# Mutating a nanobody against an anti-sigma factor antagonist

The starting design is a nanobody that lays its three binding loops, CDR1 to CDR3, against helices and loops of an anti-sigma factor antagonist. No experimental measurements enter this account: all structures and binding effects are computed predictions.

Target sequence: MSQGPRRLLRLETVDGVTVVSFVDTKIVTEEQIQEVGEQLYSLVEDEGHKSLLLNFGNVQYLSSAALGKLINLKKKVAAVKGKLKLCCIHPDLLEVFRITRLDQVFEIYPEEQTALDKF

Starting nanobody: QVQLVESGGGSVQAGGSLRLSCVASGDTSGIFAVGWFRQAPGKEREGVAALLLISGETYYADSVKGRFTVSLDNAKNTVYLQMNSLKPEDTALYYCAAVVGLTAKLLKVELYDYWGQGTQVTVSA

In silico complex, binder last:
């Protein structure tokens, strides 16, 4: 009946890297954003993942509150001396990263394999 | 849910100045940008200026660059539009609006989610 702890994320391990994909194409409601954030934080804080690649290929729309969750995730990954990379961000959303200067904060790659090669 | 209330409109002679205020209330934590828009009689609503809340970066329509300045007072949840060197062509109903979704198209009317009621600015020759 109840959904499992990874309902909003799909995980895959590739050469020691945890590749995280998002189940929903739109991440907009406060509830979704809070749950996605908590599931991402748990990967680092509870499950000990230190090398994370977030694949945004399925994400078509993202509300601004999600940016705060990503920034916080970066801080948590840095606290354990881990690595966080992003990939496959649609062009319209990628331009938002540029105008907010978050492209200077995050390592962003056009394709998953390109990001994986850089871990 | 966000509520936006504009104030500061009025009548002024060409070359004068006005400052508009937009007070935001409700759940303002998710706002990505605040924009100022205007609609002159018989014309479509158009983007004037915008402010990104995360960075403080500002954007302006070409017709107002150098004359208008948008700014934020976080303590008062208020965004201002300072309008200097006003022209009769600036006569319009001015609106503030807020968008919660991520977009780089900050002066596009159709992308904004919440709207105020508007405040009238009239510039006489």

Residues are numbered sequentially along each chain, without an antibody numbering scheme. In CDR3, the binder's Leu102 nestles among target Leu62, Ser63, Ser64, Leu67, Leu93 and Val96. Its backbone hydrogen-bonds to that of Leu62, while binder Val100 and Gly30 bond to Ser64. Binder Phe32, Leu52 and Ile54 cover a patch formed by target Val96, Ile99 and Thr100, and binder Glu57 forms a salt bridge with target Arg101.

Each mutant is made from, and compared with, the incumbent, the best design up to that point. Mutations are always in the binder.

## Gly101 to Ile, Ala104 to Pro and Leu106 to Val

The prediction for these three CDR3 mutations is that binding goes sharply up. Ile101 rests against target Tyr61, which glycine only grazed. Pro104 extends alanine's contact with target Glu95 to Asp92 and Val96, and binder Lys105 gains a salt bridge to Asp92. Val106 gives up a faint touch on target Ile99, and a few CDR1 and CDR2 contacts lapse, including Gly30's hydrogen bond.

Added packing and a stiffer loop could explain the gain, but no mutation can be credited alone. This mutant becomes the incumbent.

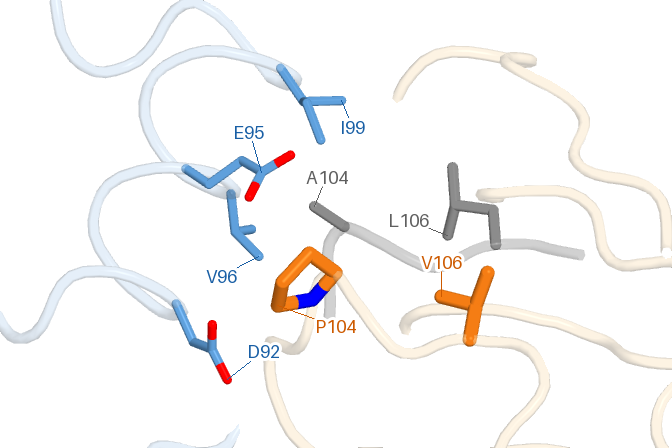
Ala104 to Pro and Leu106 to Val near target Asp92, Glu95, Val96 and Ile99, with old side chains gray, new ones orange and target residues blue. These views use one predicted model apiece and draw its polar contacts as dashes; the discussion ignores those that don't recur across predictions.

## Phe32 to Trp

With Trp32 introduced into CDR1, predicted affinity rises. Phenylalanine lay against target Ser64 and Val96, whereas tryptophan spans Val96 and Thr100. Binder Gly30 recovers its hydrogen bond to Ser64, though Pro104 leaves Val96. The broader ring probably covers this largely nonpolar patch better, and it is carried forward.

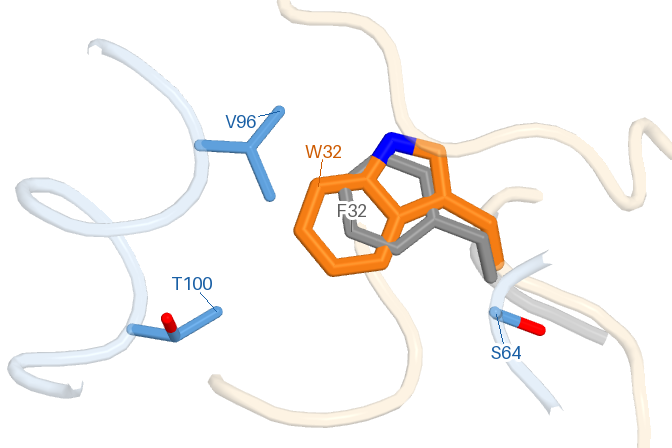
Phe32 to Trp beside target Ser64, Val96 and Thr100.

## Gly30 to Arg

For Arg30 in CDR1, the computed trend in binding is essentially flat. Arginine keeps the backbone hydrogen bond to target Ser64 and adds packing and a salt bridge with target Glu30. The cost of desolvating and ordering a long charged side chain may cancel the benefit. The incumbent keeps glycine.

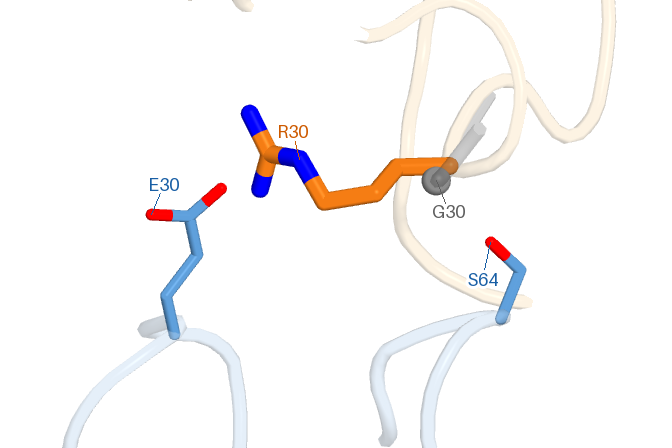
Gly30 to Arg beside target Glu30 and Ser64.

## Leu102 to Tyr

If tyrosine replaces Leu102 in CDR3, the binder is expected to bind much more weakly. Leucine occupied the hydrophobic pocket lined by target Leu62, Leu67, Leu93 and Val96, but this mutant cannot be placed reliably on the target. A rigid ring with a polar tip plausibly fits that pocket poorly. Leucine stays.

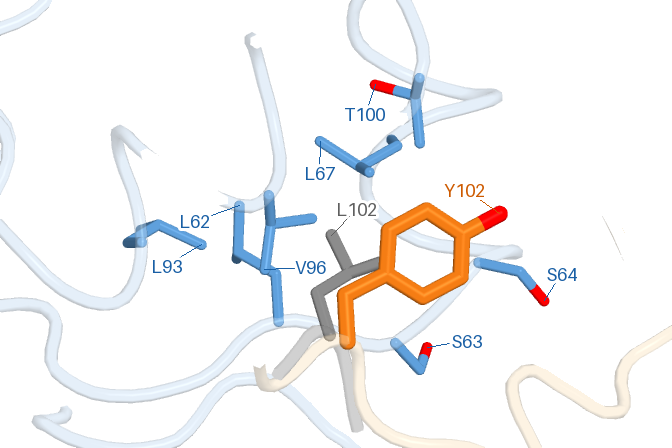
Leu102 to Tyr with target Leu62, Leu67, Leu93 and Val96.

## Ile101 to Phe, Leu102 to Asp and Leu111 to Met

The forecast for this CDR3 trio is a steep drop in binding. In the incumbent, Ile101 lies against target Val28 and Tyr61, Leu102 fills its pocket, and Leu111 brushes Tyr61. The mutant has no dependable binding geometry and is discarded. Burying aspartate's charge among leucines is the likeliest problem, although it is not tested alone.

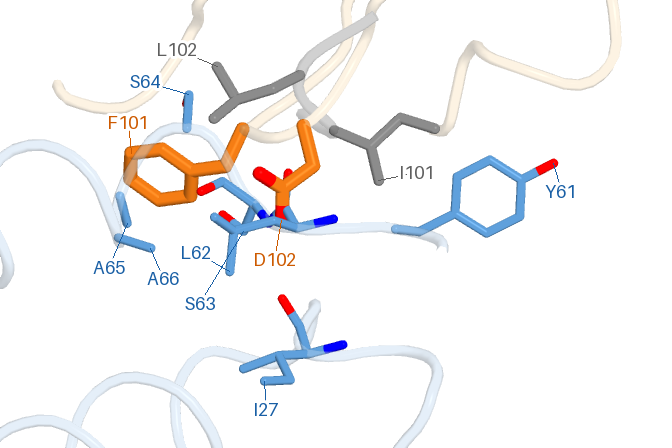
Leu102 to Asp and Ile101 to Phe, overlaid on the incumbent's pose near target Tyr61, Leu62 and Ser64.

## Trp32 to Ser and Ile54 to Leu

With these mutations in CDR1 and CDR2, modelled affinity falls heavily. Serine abandons tryptophan's contacts with target Val96 and Thr100 and only skims Ser64, while Leu54 meets Thr100 as isoleucine did. Binder Ser55 and Glu57 gain contacts with Thr100 and Ile99, respectively, but the backbone hydrogen bonds from binder Gly30 and Val100 to Ser64 disappear. Losing the ring probably matters most. Neither mutation is kept.

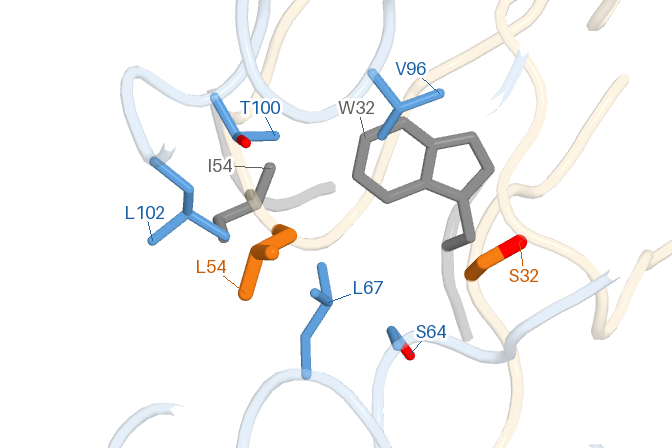
Trp32 to Ser and Ile54 to Leu near target Ser64, Val96 and Thr100.

## Ile101 to Trp, Leu102 to Val and Thr103 to Met

For this CDR3 combination, predicted binding heads steeply downward. No trustworthy pose emerges, so nothing can be said of new contacts. Valine may be too short for leucine's pocket, and tryptophan may crowd target Val28 and Tyr61. Thr103 had only fleeting contact with target Val96. The causes cannot be separated, and the incumbent stands.

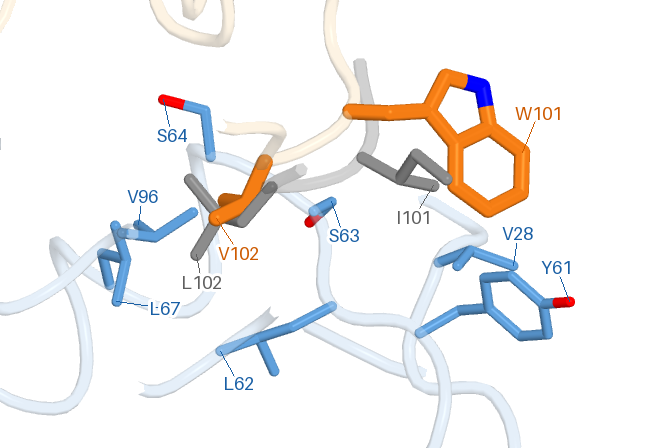
Leu102 to Val and Ile101 to Trp near target Val28, Tyr61, Leu62 and Leu67.

## Ile54 to Met and Ser55 to Ala

If both CDR2 mutations are made, the binder is predicted to bind better. Methionine retains isoleucine's contact with target Thr100 and also reaches Leu67. Ala55 lightly meets target Ile99, where serine had no lasting partner. A longer, flexible side chain and the removal of a hydroxyl may both suit this nonpolar surface. The pair enters the incumbent together.

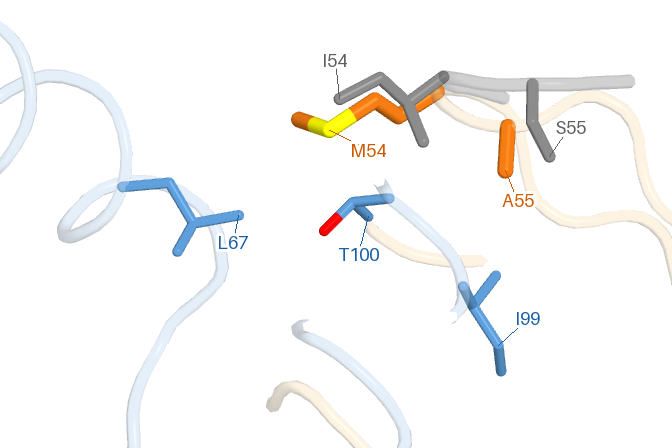
Ile54 to Met and Ser55 to Ala beside target Leu67, Ile99 and Thr100.

## Leu102 to Arg

The computed verdict on Arg102 is that binding is far down. Leucine's well-defined seat gives way to an uncertain placement of the binder. The pocket's nonpolar lining offers little to compensate a buried charge, which probably explains the loss. Leucine is retained.

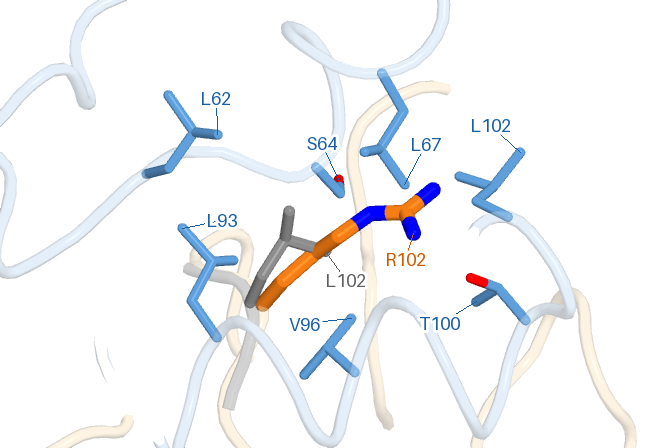
Leu102 to Arg, overlaid on the incumbent's pose among target Leu62, Leu67, Leu93 and Val96.

## Leu111 to Ile

With Ile111 in CDR3, predicted affinity holds roughly steady. Leucine's glancing contact with target Tyr61 vanishes, and isoleucine finds no regular partner, suggesting that the contact contributes little. The incumbent is unchanged.

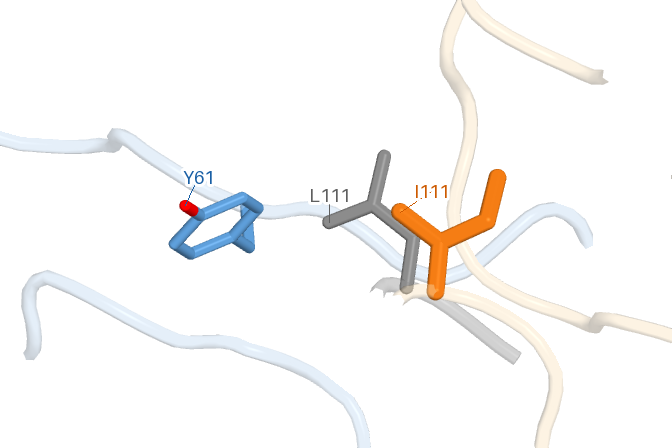
Leu111 to Ile near target Tyr61.

## Leu102 to Trp

For Trp102, the modelled direction of binding is strongly downward. Tryptophan keeps the backbone bond to target Leu62 and most of leucine's contacts, loses Ser63, and reaches Phe97 and the target's own Leu102. Binder Val100 also gains a hydrogen bond to Ser64. These contacts do not explain the loss, though the large ring may strain the fit. The mutant is dropped.

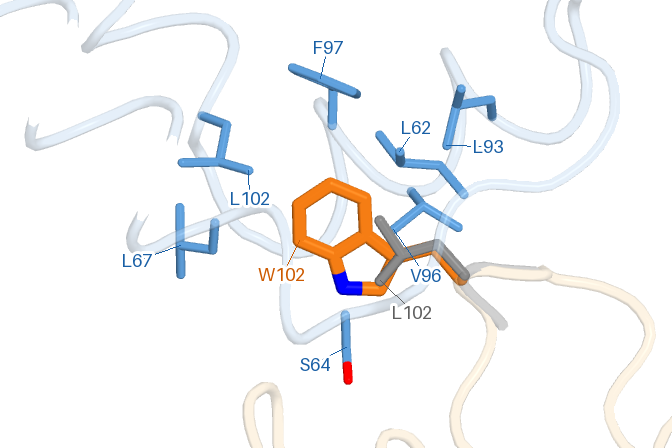
Leu102 to Trp among target Leu62, Leu67, Leu93, Val96, Phe97 and Leu102.

## Ile31 to Leu

If leucine replaces Ile31 in CDR1, the binder is expected to bind about equally well. Both side chains merely graze target Ser64, so their different branching seems to matter little. Isoleucine remains.

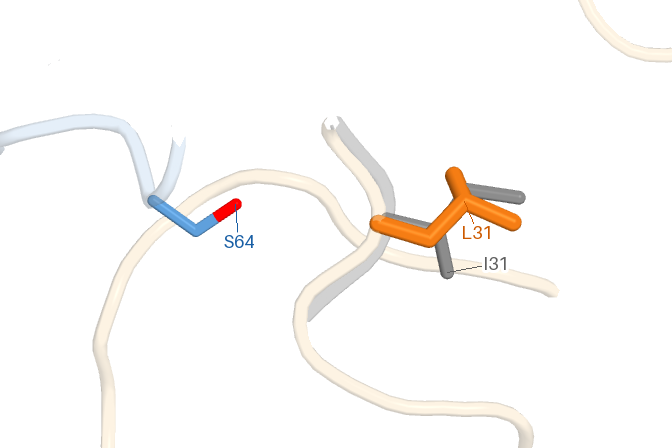
Ile31 to Leu near target Ser64.

## Gly30 to Asp, Leu102 to Ile and Leu111 to Phe

The prediction for these mutations is that binding is greatly reduced. Asp30 trades glycine's hydrogen bond with target Ser64 for contact with Ala65. Ile102 preserves leucine's contacts except for Ser63, Phe111 settles against target Tyr61, and binder Pro104 regains Val96. The lost bond, an acid near target Glu30, or altered branching in the pocket could each contribute. None of the three is adopted.

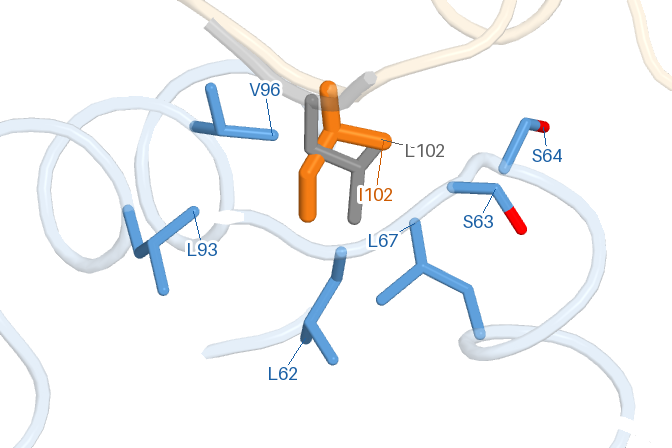
Leu102 to Ile among target Leu62, Ser63, Ser64, Leu67, Leu93 and Val96.

## Glu57 to Ser, Val109 to Pro and Leu111 to Lys

With this set introduced, computed affinity falls sharply. In CDR2, Ser57 keeps only a trace of glutamate's packing against target Ile99. In CDR3, position 109 has no stable contact before or after, and Lys111 leaves target Tyr61. Binder Gly30 loses its bond to Ser64, and Lys105 its packing against Asp92. Such scattered losses may reflect altered loop shapes. The incumbent stays.

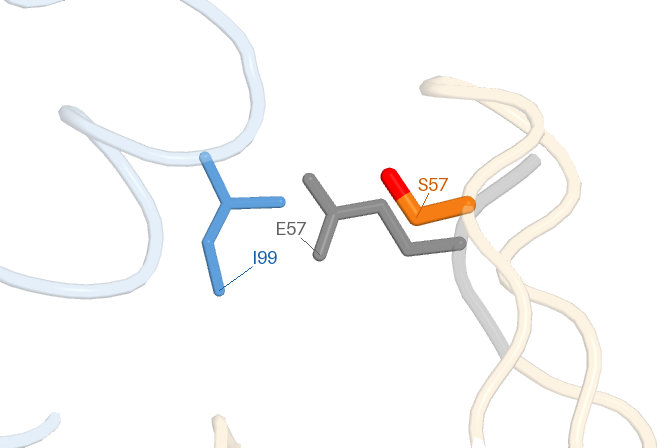
Glu57 to Ser beside target Ile99.

## Met54 to Ile, Ala55 to Asp and Leu111 to Lys

For this combination, predicted binding turns markedly downward. Ile54 only skims target Leu67 and Thr100, where methionine sat firmly. Asp55 brings a charge beside target Ile99 and Thr100, and Lys111 again leaves Tyr61. The binder shifts, losing the same Gly30 and Lys105 contacts as the previous mutant. Poorer CDR2 packing is a plausible cause, but Lys111 is common to both mutants and may contribute. The set is rejected.

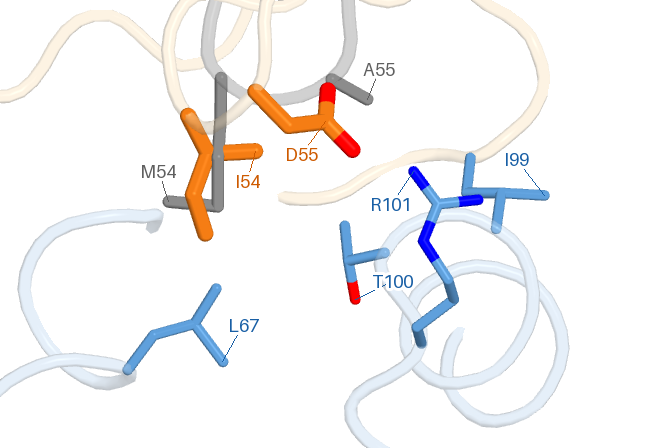
Met54 to Ile and Ala55 to Asp near target Leu67, Ile99, Thr100 and Arg101.

## Leu52 to Asn, Ile101 to Pro and Leu111 to Ser

If these three mutations are made, the binder is expected to bind far less well. Its position on the target becomes uncertain. Leu52 in CDR2 and Leu111 made only light contacts, with target Ile99 and Tyr61, whereas Ile101 lay firmly against Val28 and Tyr61. Proline might distort the backbone between hydrogen-bonding Val100 and Leu102, though its effect is not isolated. The incumbent is retained.

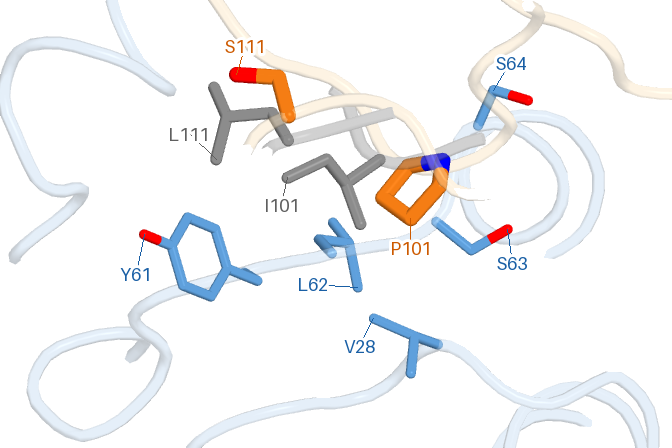
Ile101 to Pro and Leu111 to Ser, overlaid on the incumbent's pose near target Val28, Tyr61 and Leu62.

## The final design

The best design overall carries Trp32, Met54, Ala55, Ile101, Pro104 and Val106. It has a confidently modelled interface and is predicted to bind far better than the starting nanobody.

Final nanobody: QVQLVESGGGSVQAGGSLRLSCVASGDTSGIWAVGWFRQAPGKEREGVAALLLMAGETYYADSVKGRFTVSLDNAKNTVYLQMNSLKPEDTALYYCAAVVILTPKVLKVELYDYWGQGTQVTVSA

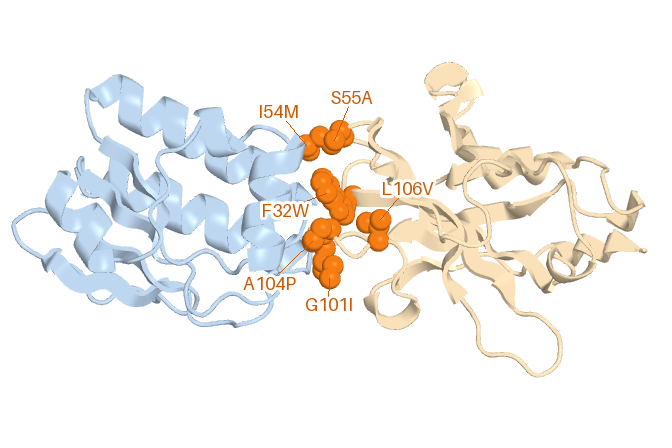
The final complex, with the target pale blue, the binder pale orange and side chains that differ from the start as orange spheres.

## What this target wants from a binder

Above all, the predictions favor leucine at binder position 102, in the pocket of target Leu62, Leu67, Leu93 and Val96. Tyrosine, arginine and tryptophan each fare much worse alone, as do combinations containing aspartate, valine or isoleucine. Backbone hydrogen bonds from binder Leu102 to Leu62, and from Val100 and Gly30 to Ser64, accompany this anchor.

Around it, the predictions favor nonpolar coverage, including a broad aromatic at binder position 32 over target Val96 and Thr100. With support only from combined mutations, they also favor flexible Met54 reaching Leu67, small Ala55 near Ile99, aliphatic Ile101 against Val28 and Tyr61, and Pro104 beside Asp92 and Glu95, where binder Lys105 pairs with Asp92.

They argue against charge or aromatic bulk in the pocket, and more tentatively against shrinking Trp32 or placing an acid at binder position 30 or 55. An extra salt bridge to target Glu30, or a swap between leucine and isoleucine at binder position 31 or 111, offers no clear predicted gain.